Interviewer: A glutamate on one of the target's helices hydrogen-bonds to the backbone of two consecutive nanobody residues. What are these proteins?

Designer: The target is a RelE/ParE family toxin from a type II toxin-antitoxin system of Bacillota, and the binder is a nanobody. All structures and binding effects here are a model's predictions, not measurements.

Interviewer: The target sequence is MMDTFSVVFYETLSGDKPAKVFLNELSDKQRAKTIRDLKILELYGNRLREPQSKYLEEGIYELRTKQGSNISSILYFFFVGKCIVLTNGFVKKSMKTPKDAITLAVKYKKDYIERYR

The starting nanobody, our first template, is QVQLVESGGGSVQAGGSLRLSCAASGNVGDLNLMGWFRQGPGKEREGVASIILSDGRTYYTDSVKGRFTISQDNAKNTIYLQMNSLKPEDTAMYFCAGSLFLGIPRLRPQVYDYWGRGTQVTVSS

Modelled complex:
Amino acid sequence: MMDTFSVVFYETLSGDKPAKVFLNELSDKQRAKTIRDLKILELYGNRLREPQSKYLEEGIYELRTKQGSNISSILYFFFVGKCIVLTNGFVKKSMKTPKDAITLAVKYKKDYIERYR
Amino acid sequence: QVQLVESGGGSVQAGGSLRLSCAASGNVGDLNLMGWFRQGPGKEREGVASIILSDGRTYYTDSVKGRFTISQDNAKNTIYLQMNSLKPEDTAMYFCAGSLFLGIPRLRPQVYDYWGRGTQVTVSS
């Protein structure tokens, strides 16, 4: 228990938190399941594996939560001190992750690291 | 989606007591961690105490241990900060904060996403 990770939302320079906005826009059922999975990610950290978590590229991981035919996905990266930073999220119908979502997460990661070295 | 409203601030002489309250409303079931922060004149916001809502574990900054107690009333979606043996150094604006996640360190402002407007506590010597 004492080795839990810290989960935080990335915040843009304008003050927006894209992953938080995404969570708030989900249906009640999908949001509840996604928050449950995020709490599991907080507990397991880098030990979470497929099918819940998938490594993509450039240090970006994907947390996947199924509700019916939809998958809610949140992209994240690890930062110093057992920190997990949630960058952005999307809903998809298949296991394929959109390239533009990955590109955005990488951009957010670089911004975060630059601001919080 | 979550609003936090503090109350119970005021002025008190050194050695006195105050009890702060923070009522949460909105999607309160989403919260997992709540805490109290304070900001004195010319100082940065610092963590005071936090509580894990699901199991009641508490955390305190060293300067308040033994004097302050954080607690919760789940039925009212409210946390409290009982402040005893107050010192002039405790004078600050006190803020309630909340997080969806447990957060580590639990007294770092960056792990909290919801903030109240604050309530002033003034301790005179």
């Amino acid at each position: 228990m004492m080795d839990t990770f810290s989960v935080v939302f990335y915040e843009t320079l304008s003050g927006d938190k894209p992953a938080k906005v995404f969570l708030n826009e989900l249906s009640d059922k999908q949001r509840a399941k996604t928050i449950r999975d995020l709490k599991i990610l907080e507990l397991y950290g880098n030990r979470l594996r497929e099918p819940q978590s998938k490594y993509l590229e450039e240090g970006i991981y994907e947390l996947r939560t199924k509700q019916g035919s939809n998958i809610s996905s949140i992209l994240y990266f690890f930062f110093v001190g057992k920190c997990i930073v949630l960058t952005n999220g999307f809903v998809k119908k298949s296991m394929k992750t959109p390239k533009d979502a990955i590109t955005l997460a990488v951009k957010y990661k670089k911004d975060y690291i630059e601001r919080y070295r | 989606q979550v609003q936090l409203v503090e109350s119970g601030g005021g002025s008190v002489q050194a050695g006195g007591s105050l009890r702060l309250s923070c009522a949460a409303s909105g999607n309160v079931g989403d919260l997992n961690l709540m805490g109290w922060f304070r900001q004195g004149p010319g100082k940065e916001r610092e963590g005071v105490a936090s509580i894990i809502l699901s199991d009641g574990r508490t955390y305190y900054t060293d300067s308040v241990k033994g004097r302050f107690t954080i607690s919760q009333d789940n039925a009212k979606n409210t946390i409290y900060l009982q402040m005893n043996s107050l010192k002039p150094e405790d004078t600050a604006m006190y803020f309630c904060a909340g997080s969806l996640f447990l957060g580590i360190p639990r007294l770092r402002p960056q792990v909290y996403d919801y903030w109240g407007r604050g309530t002033q506590v003034t301790v005179s010597s």

Numbering runs sequentially along each chain, with no antibody scheme, and substitutions are always in the binder. What does Leu100Glu + Tyr112Lys + Asp113Asn do?

Designer: All three are in CDR3. Leu100 and Asp113 rest against target Phe9, Asp113 also makes a backbone hydrogen bond with target Lys20, and binder Tyr112 grazes target Lys17. The mutant is a predicted loss, with no reliable pose. A charge may suit the aromatic Phe9 poorly, though any of the three could be responsible.

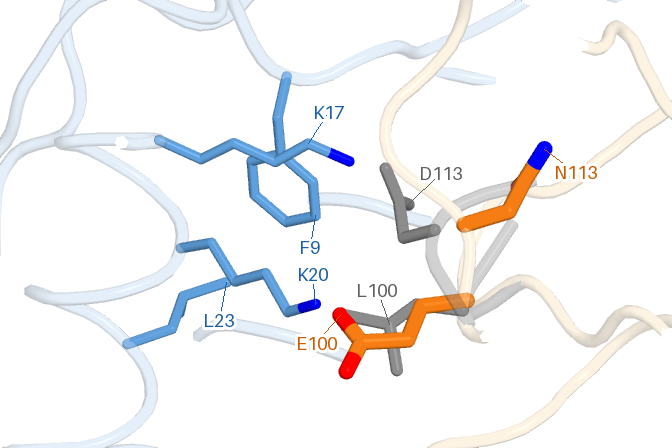
Leu100Glu and Asp113Asn overlaid on the template's pose near target Phe9 and Lys20, with old side chains gray, new ones orange and target residues blue. Each close-up shows one of several predicted models, with close polar atoms joined by dashes; a bond that most other predictions lack is treated as absent in the text.

Interviewer: What about Leu100Val + Gly103Ala?

Designer: Leu100 covers target Phe9, and Gly103 is one of the residues whose backbone bonds to that glutamate, target Glu42. Computed binding goes down, and the pose becomes uncertain. Valine may fall short of Phe9, or alanine may disturb the loop.

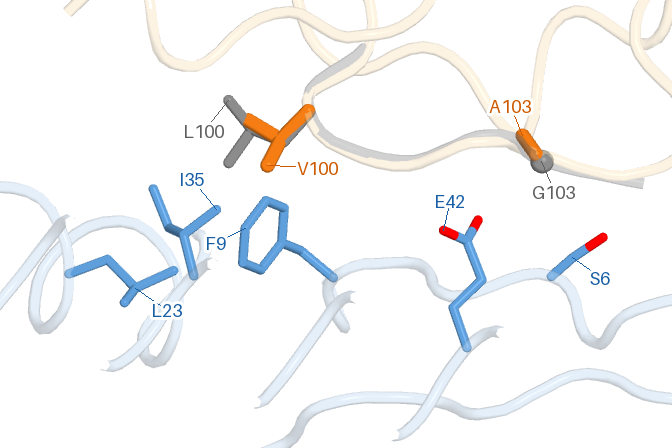
Leu100Val and Gly103Ala with target Ser6, Phe9 and Glu42.

Interviewer: And Asp30Tyr + Phe101Tyr + Tyr114His?

Designer: Asp30, in CDR1, forms a salt bridge with target Arg31 and touches Ile35. In CDR3, Phe101 nestles among target Val7, Phe9, Leu38 and Glu42, while Tyr114 leans on target Lys20. Predicted affinity decreases. Without a dependable pose, I can only suspect that the largely nonpolar site around Phe101 resists a hydroxyl.

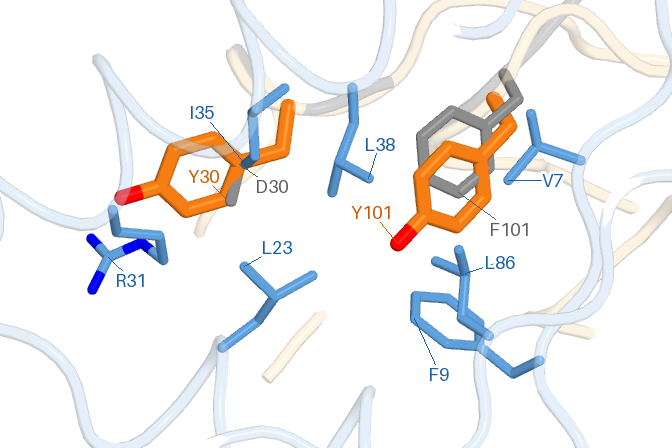
Phe101Tyr and Asp30Tyr overlaid on the template's pose near target Val7, Phe9, Arg31 and Leu38.

Interviewer: How does Leu102Ile + Tyr114Phe fare?

Designer: Leu102 supplies the other backbone bond to target Glu42, and Tyr114 lies against target Lys20. This mutant is less likely to bind, by the model, which cannot place it confidently. Isoleucine branches close to the backbone and might strain that bond.

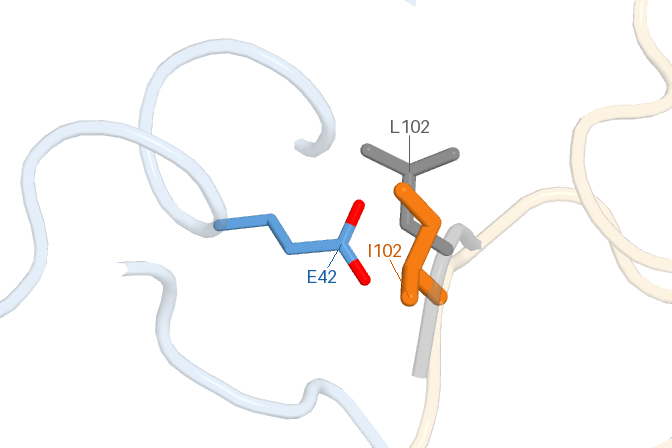
Leu102Ile beside target Glu42.

Interviewer: What if the pair is Arg106Gly + Tyr114Phe?

Designer: Arg106, in CDR3, has no lasting target contact, and Tyr114 again starts on target Lys20. Predicted affinity is about unchanged, so the template stays. Phe114 only brushes Lys20, and binder Arg108 gains a hydrogen bond to target Ser6. The tyrosine's hydroxyl seems dispensable, which casts suspicion on Leu102Ile in the previous mutant.

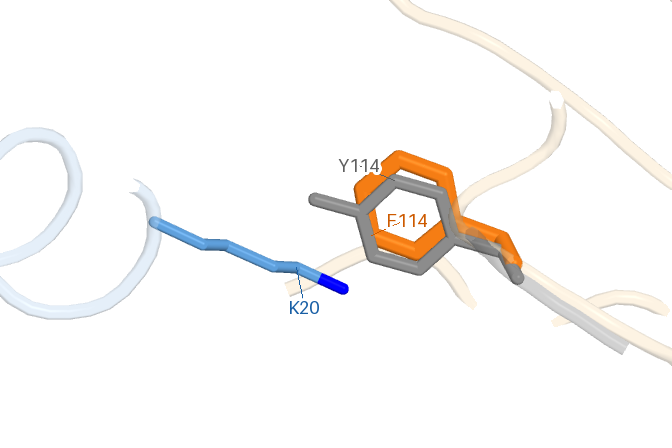
Tyr114Phe beside target Lys20.

Interviewer: What happens with Phe101Lys + Gly103Leu?

Designer: Phe101 occupies the patch around target Val7 and Leu38, and Gly103 bonds to target Glu42. The pair is computed to be unfavorable, and no clear pose emerges. Lysine could in principle pair with Glu42, but burying its charge is probably costly, and leucine may crowd the loop.

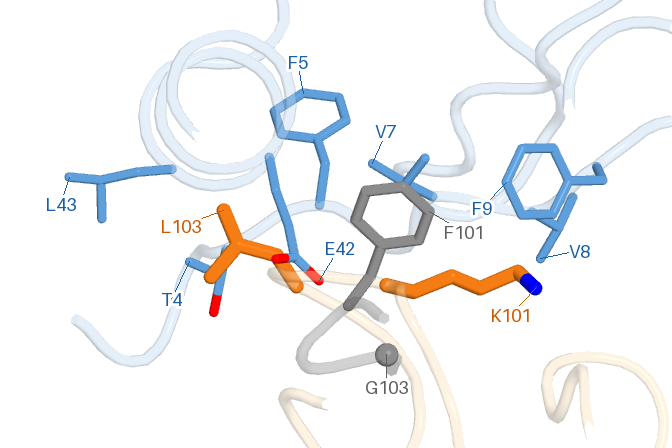
Phe101Lys and Gly103Leu overlaid on the template's pose near target Val7, Phe9 and Glu42.

Interviewer: In CDR1, what of Asp30Tyr + Asn32Gln?

Designer: Asp30 pairs with target Arg31 and touches Ile35, while Asn32 meets target Lys39. Computed binding holds roughly level, and the template is kept. Tyr30 lies against target Ala32 and Ile35 and makes a backbone hydrogen bond with Lys39, which Gln32 still touches. The new contacts may offset the lost salt bridge.

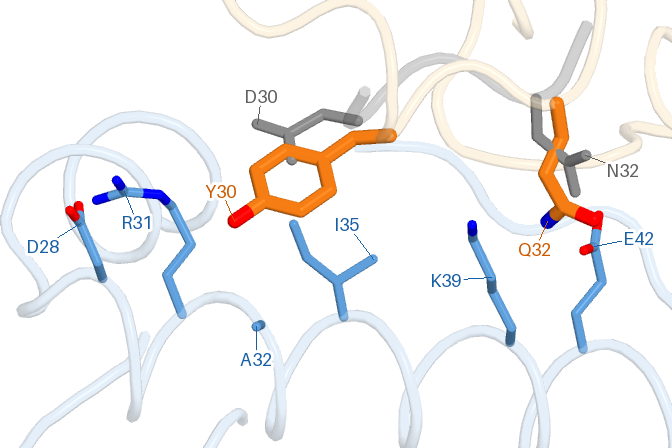
Asp30Tyr and Asn32Gln with target Arg31, Ala32, Ile35 and Lys39.

Interviewer: And Asn32Ser + Gly103Asn + Gln110Arg?

Designer: Asn32 touches target Lys39, Gly103 bonds to target Glu42, and Gln110, in CDR3, skims target Val8. This is a predicted gain, and it becomes the template. Ser32 hydrogen-bonds to Lys39, and Arg110 to target Tyr112. Asn103 keeps the Glu42 bond, rests on target Ser6 and hydrogen-bonds to the backbone of target Val7, although binder Ile104 loses its packing against target Thr4. An amide suits a strand's exposed backbone, but all three new bonds may contribute.

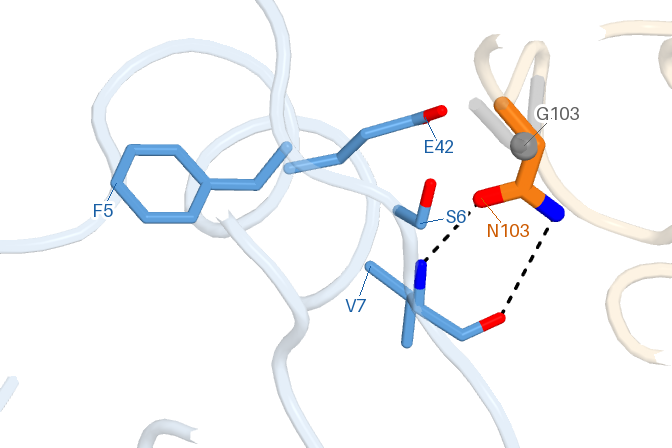
Gly103Asn with target Ser6, Val7 and Glu42.

Interviewer: From there, what does Leu102Met + Arg110Lys + Asp113Tyr do?

Designer: Leu102 bonds to target Glu42, Arg110 to target Tyr112, and Asp113 contacts target Phe9 and Lys20. Predicted affinity decreases sharply, leaving no trustworthy pose. The first two swaps look conservative, but lysine has fewer hydrogen-bonding options than arginine, and tyrosine may be too bulky at 113.

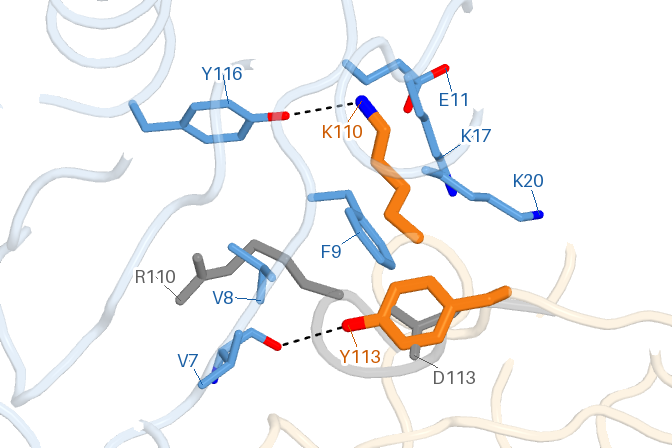
Asp113Tyr and Arg110Lys with target Val8, Phe9, Lys20 and Tyr116.

Interviewer: How about Ser32His + Phe101Thr?

Designer: Ser32 bonds to target Lys39, and Phe101 now sits among target Val7, Leu38, Lys39 and Glu42. The result is a large predicted loss, with the binder's placement unresolved. Threonine would likely leave much of the ring's space empty, and histidine may fit poorly beside the lysine.

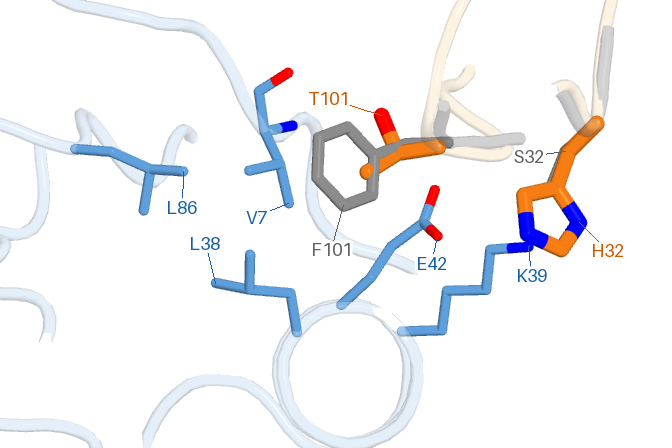
Phe101Thr and Ser32His overlaid on the template's pose near target Val7, Leu38, Lys39 and Glu42.

Interviewer: What comes of Asn27Glu + Ile104His?

Designer: Asn27, in CDR1, hydrogen-bonds to target Arg31, and Ile104, in CDR3, has a backbone bond with target Ser6. Computed binding goes up, and both substitutions join the template. Glu27 forms a salt bridge with Arg31, despite the like charge of target Asp28 nearby, while binder Asp30 gives up its own bridge. His104 keeps the Ser6 bond, binder Val111 settles against target Val8, and Asn103 loses its Glu42 bond. With so many trades, the contacts don't single out a cause.

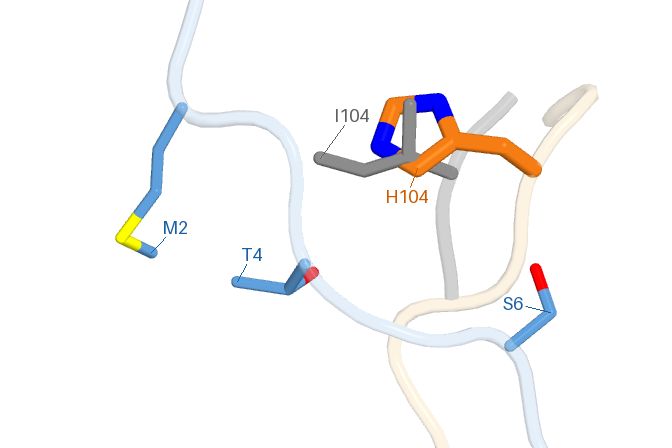
Ile104His with target Met2, Thr4 and Ser6.

Interviewer: And Phe101Asp + Arg110Tyr + Tyr112Trp?

Designer: Phe101 fills its usual patch, Arg110 contacts target Tyr112 and Tyr116, and the binder's own Tyr112 just reaches target Lys17. By the model, this mutant is far less likely to bind, and it has no settled pose. Aspartate would put a negative charge among nonpolar groups and next to target Glu42, a plausible cause.

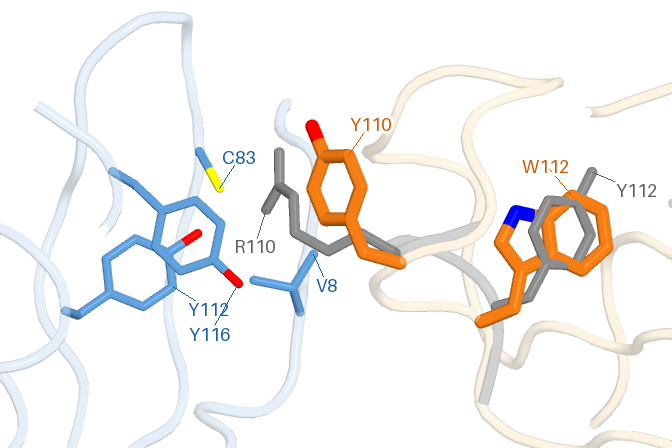
Arg110Tyr and Tyr112Trp overlaid on the template's pose near target Val8, Tyr112 and Tyr116.

Interviewer: What about Ser32Gln + Phe101Val + Tyr114Thr?

Designer: Ser32 now only grazes target Lys39, Phe101 lies against target Val7 and Leu38, and Tyr114 against target Lys20. Computed binding drops steeply, and the pose is again doubtful. Gln32 is tolerated in an earlier mutant, so I suspect the two lost rings. Being hydrophobic may not be enough at 101.

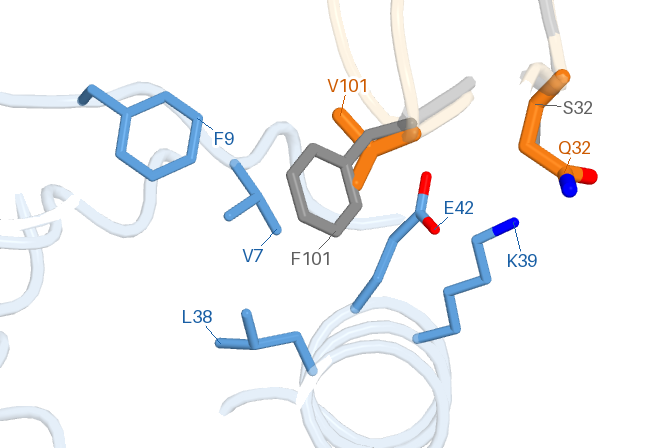
Phe101Val and Ser32Gln overlaid on the template's pose near target Val7, Leu38 and Lys39.

Interviewer: How does Pro105Asp + Arg108Asn turn out?

Designer: Neither CDR3 residue has a persistent target contact. Predicted affinity increases, making this the template. Asp105 barely reaches target Ser6, and Asn108 still has no steady partner. Their neighbors change more: Asn103 regains its bond to target Glu42, and His104 adds packing on target Phe5 and another hydrogen bond to Ser6, while Tyr114 leaves target Lys20. Removing proline may let the loop settle better, though the two substitutions can't be separated.

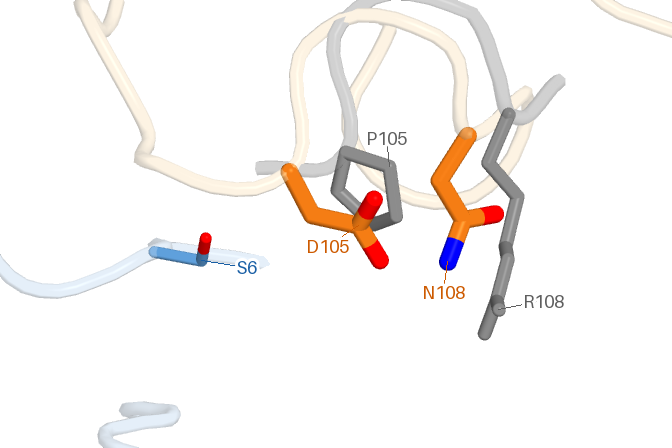
Pro105Asp and Arg108Asn with target Ser6.

Interviewer: What does Phe101Trp + Leu102Tyr + Asn103Phe do?

Designer: All three original residues contact target Glu42, with Phe101 also in its patch and Asn103 against target Ser6 and Val7. The combination is computed to be strongly unfavorable, and no convincing pose remains. Three larger side chains probably overcrowd this stretch, and phenylalanine cannot replace the amide's hydrogen bonding.

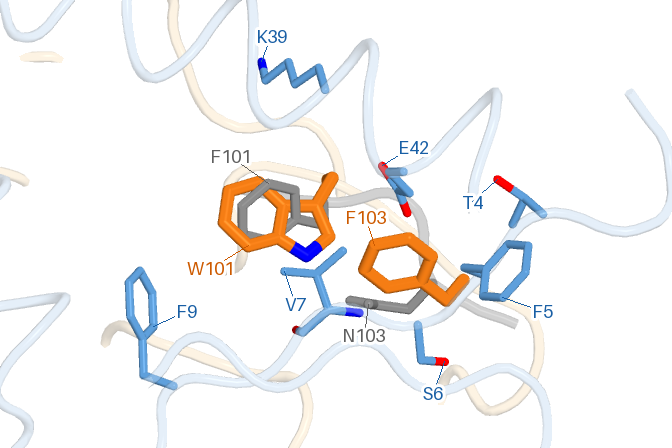
Phe101Trp and Asn103Phe overlaid on the template's pose near target Ser6, Val7 and Glu42.

Interviewer: And Asn103Gly + Arg110Ile?

Designer: Asn103 contacts target Ser6, Val7 and Glu42, and Arg110 lies against target Tyr116. This is a predicted loss. Gly103 keeps only the Glu42 bond, and Ile110 merely brushes target Val8 and Tyr112, although His104 gains packing on target Lys82. Asparagine and arginine both seem useful, but their shares are unknown.

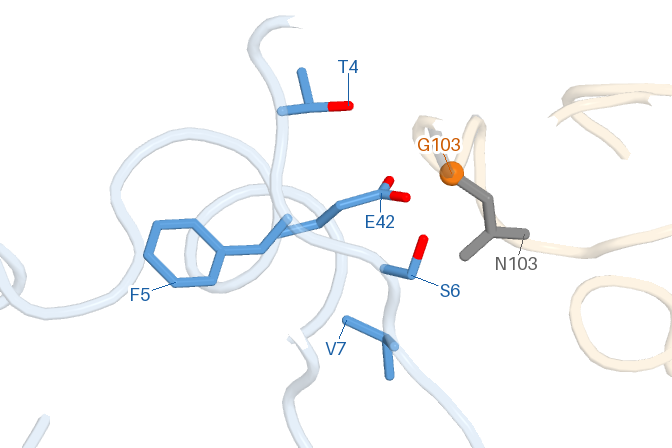
Asn103Gly with target Ser6, Val7 and Glu42.

Interviewer: What about Glu27Asn + His104Gly + Asp105Arg?

Designer: Glu27 pairs with target Arg31. His104 rests on target Phe5 and Ser6 and hydrogen-bonds to Ser6 and the backbone of target Gly81 and Lys82, while Asp105 skims Ser6. Computed binding goes down a long way. Asn27 still hydrogen-bonds to Arg31, but Gly104 has only a backbone bond with target Thr4, and Arg105 grazes target Ser6, Gly81 and Cys83. Binder Asp30 recovers its salt bridge and Tyr114 its Lys20 contact, evidently not enough. Losing the histidine's network is my likeliest explanation.

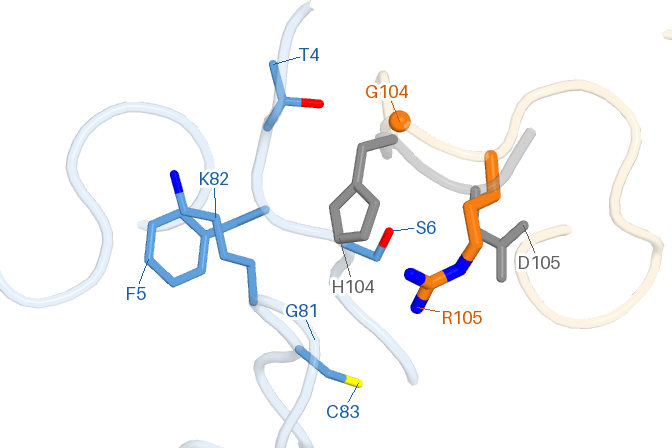
His104Gly and Asp105Arg with target Phe5, Ser6, Gly81 and Lys82.

Interviewer: Which design comes out best overall?

Designer: The template carrying Asn27Glu + Asn32Ser + Gly103Asn + Ile104His + Pro105Asp + Arg108Asn + Gln110Arg. It shows a large predicted gain over the start, with a confidently modelled interface.

Its sequence is QVQLVESGGGSVQAGGSLRLSCAASGEVGDLSLMGWFRQGPGKEREGVASIILSDGRTYYTDSVKGRFTISQDNAKNTIYLQMNSLKPEDTAMYFCAGSLFLNHDRLNPRVYDYWGRGTQVTVSS

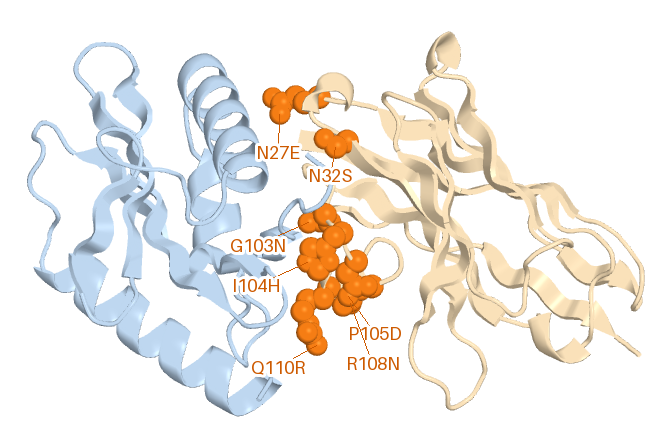
The final complex, with the target pale blue, the binder pale orange and side chains that differ from the start as orange spheres.

Interviewer: So what does this target want from a binder?

Designer: The predictions favor a CDR3 that puts Phe101 against target Val7, Leu38, Lys39 and Glu42, with the backbones of Leu102 and Asn103 bonding to Glu42. They favor hydrogen-bonding side chains, Asn103 and His104, along the target strand at Ser6 and Val7, followed by Asp105 and Asn108, which probably help indirectly. Around that core, Arg110 meets target Tyr116, Val111 meets target Val8, and Asp113 meets target Phe9 and Lys20. In CDR1, an acidic side chain pairs with target Arg31, while positions 30 and 32 allow some variety.

The predictions argue against replacing Phe101, Leu100, Leu102 or Asp113, against nonpolar side chains at 103, and against stripping His104 to glycine. Each of those substitutions comes with others, so these warnings are inferences. The most consistent concerns Phe101, where every mutant with a smaller, larger, more polar or charged replacement is a predicted loss.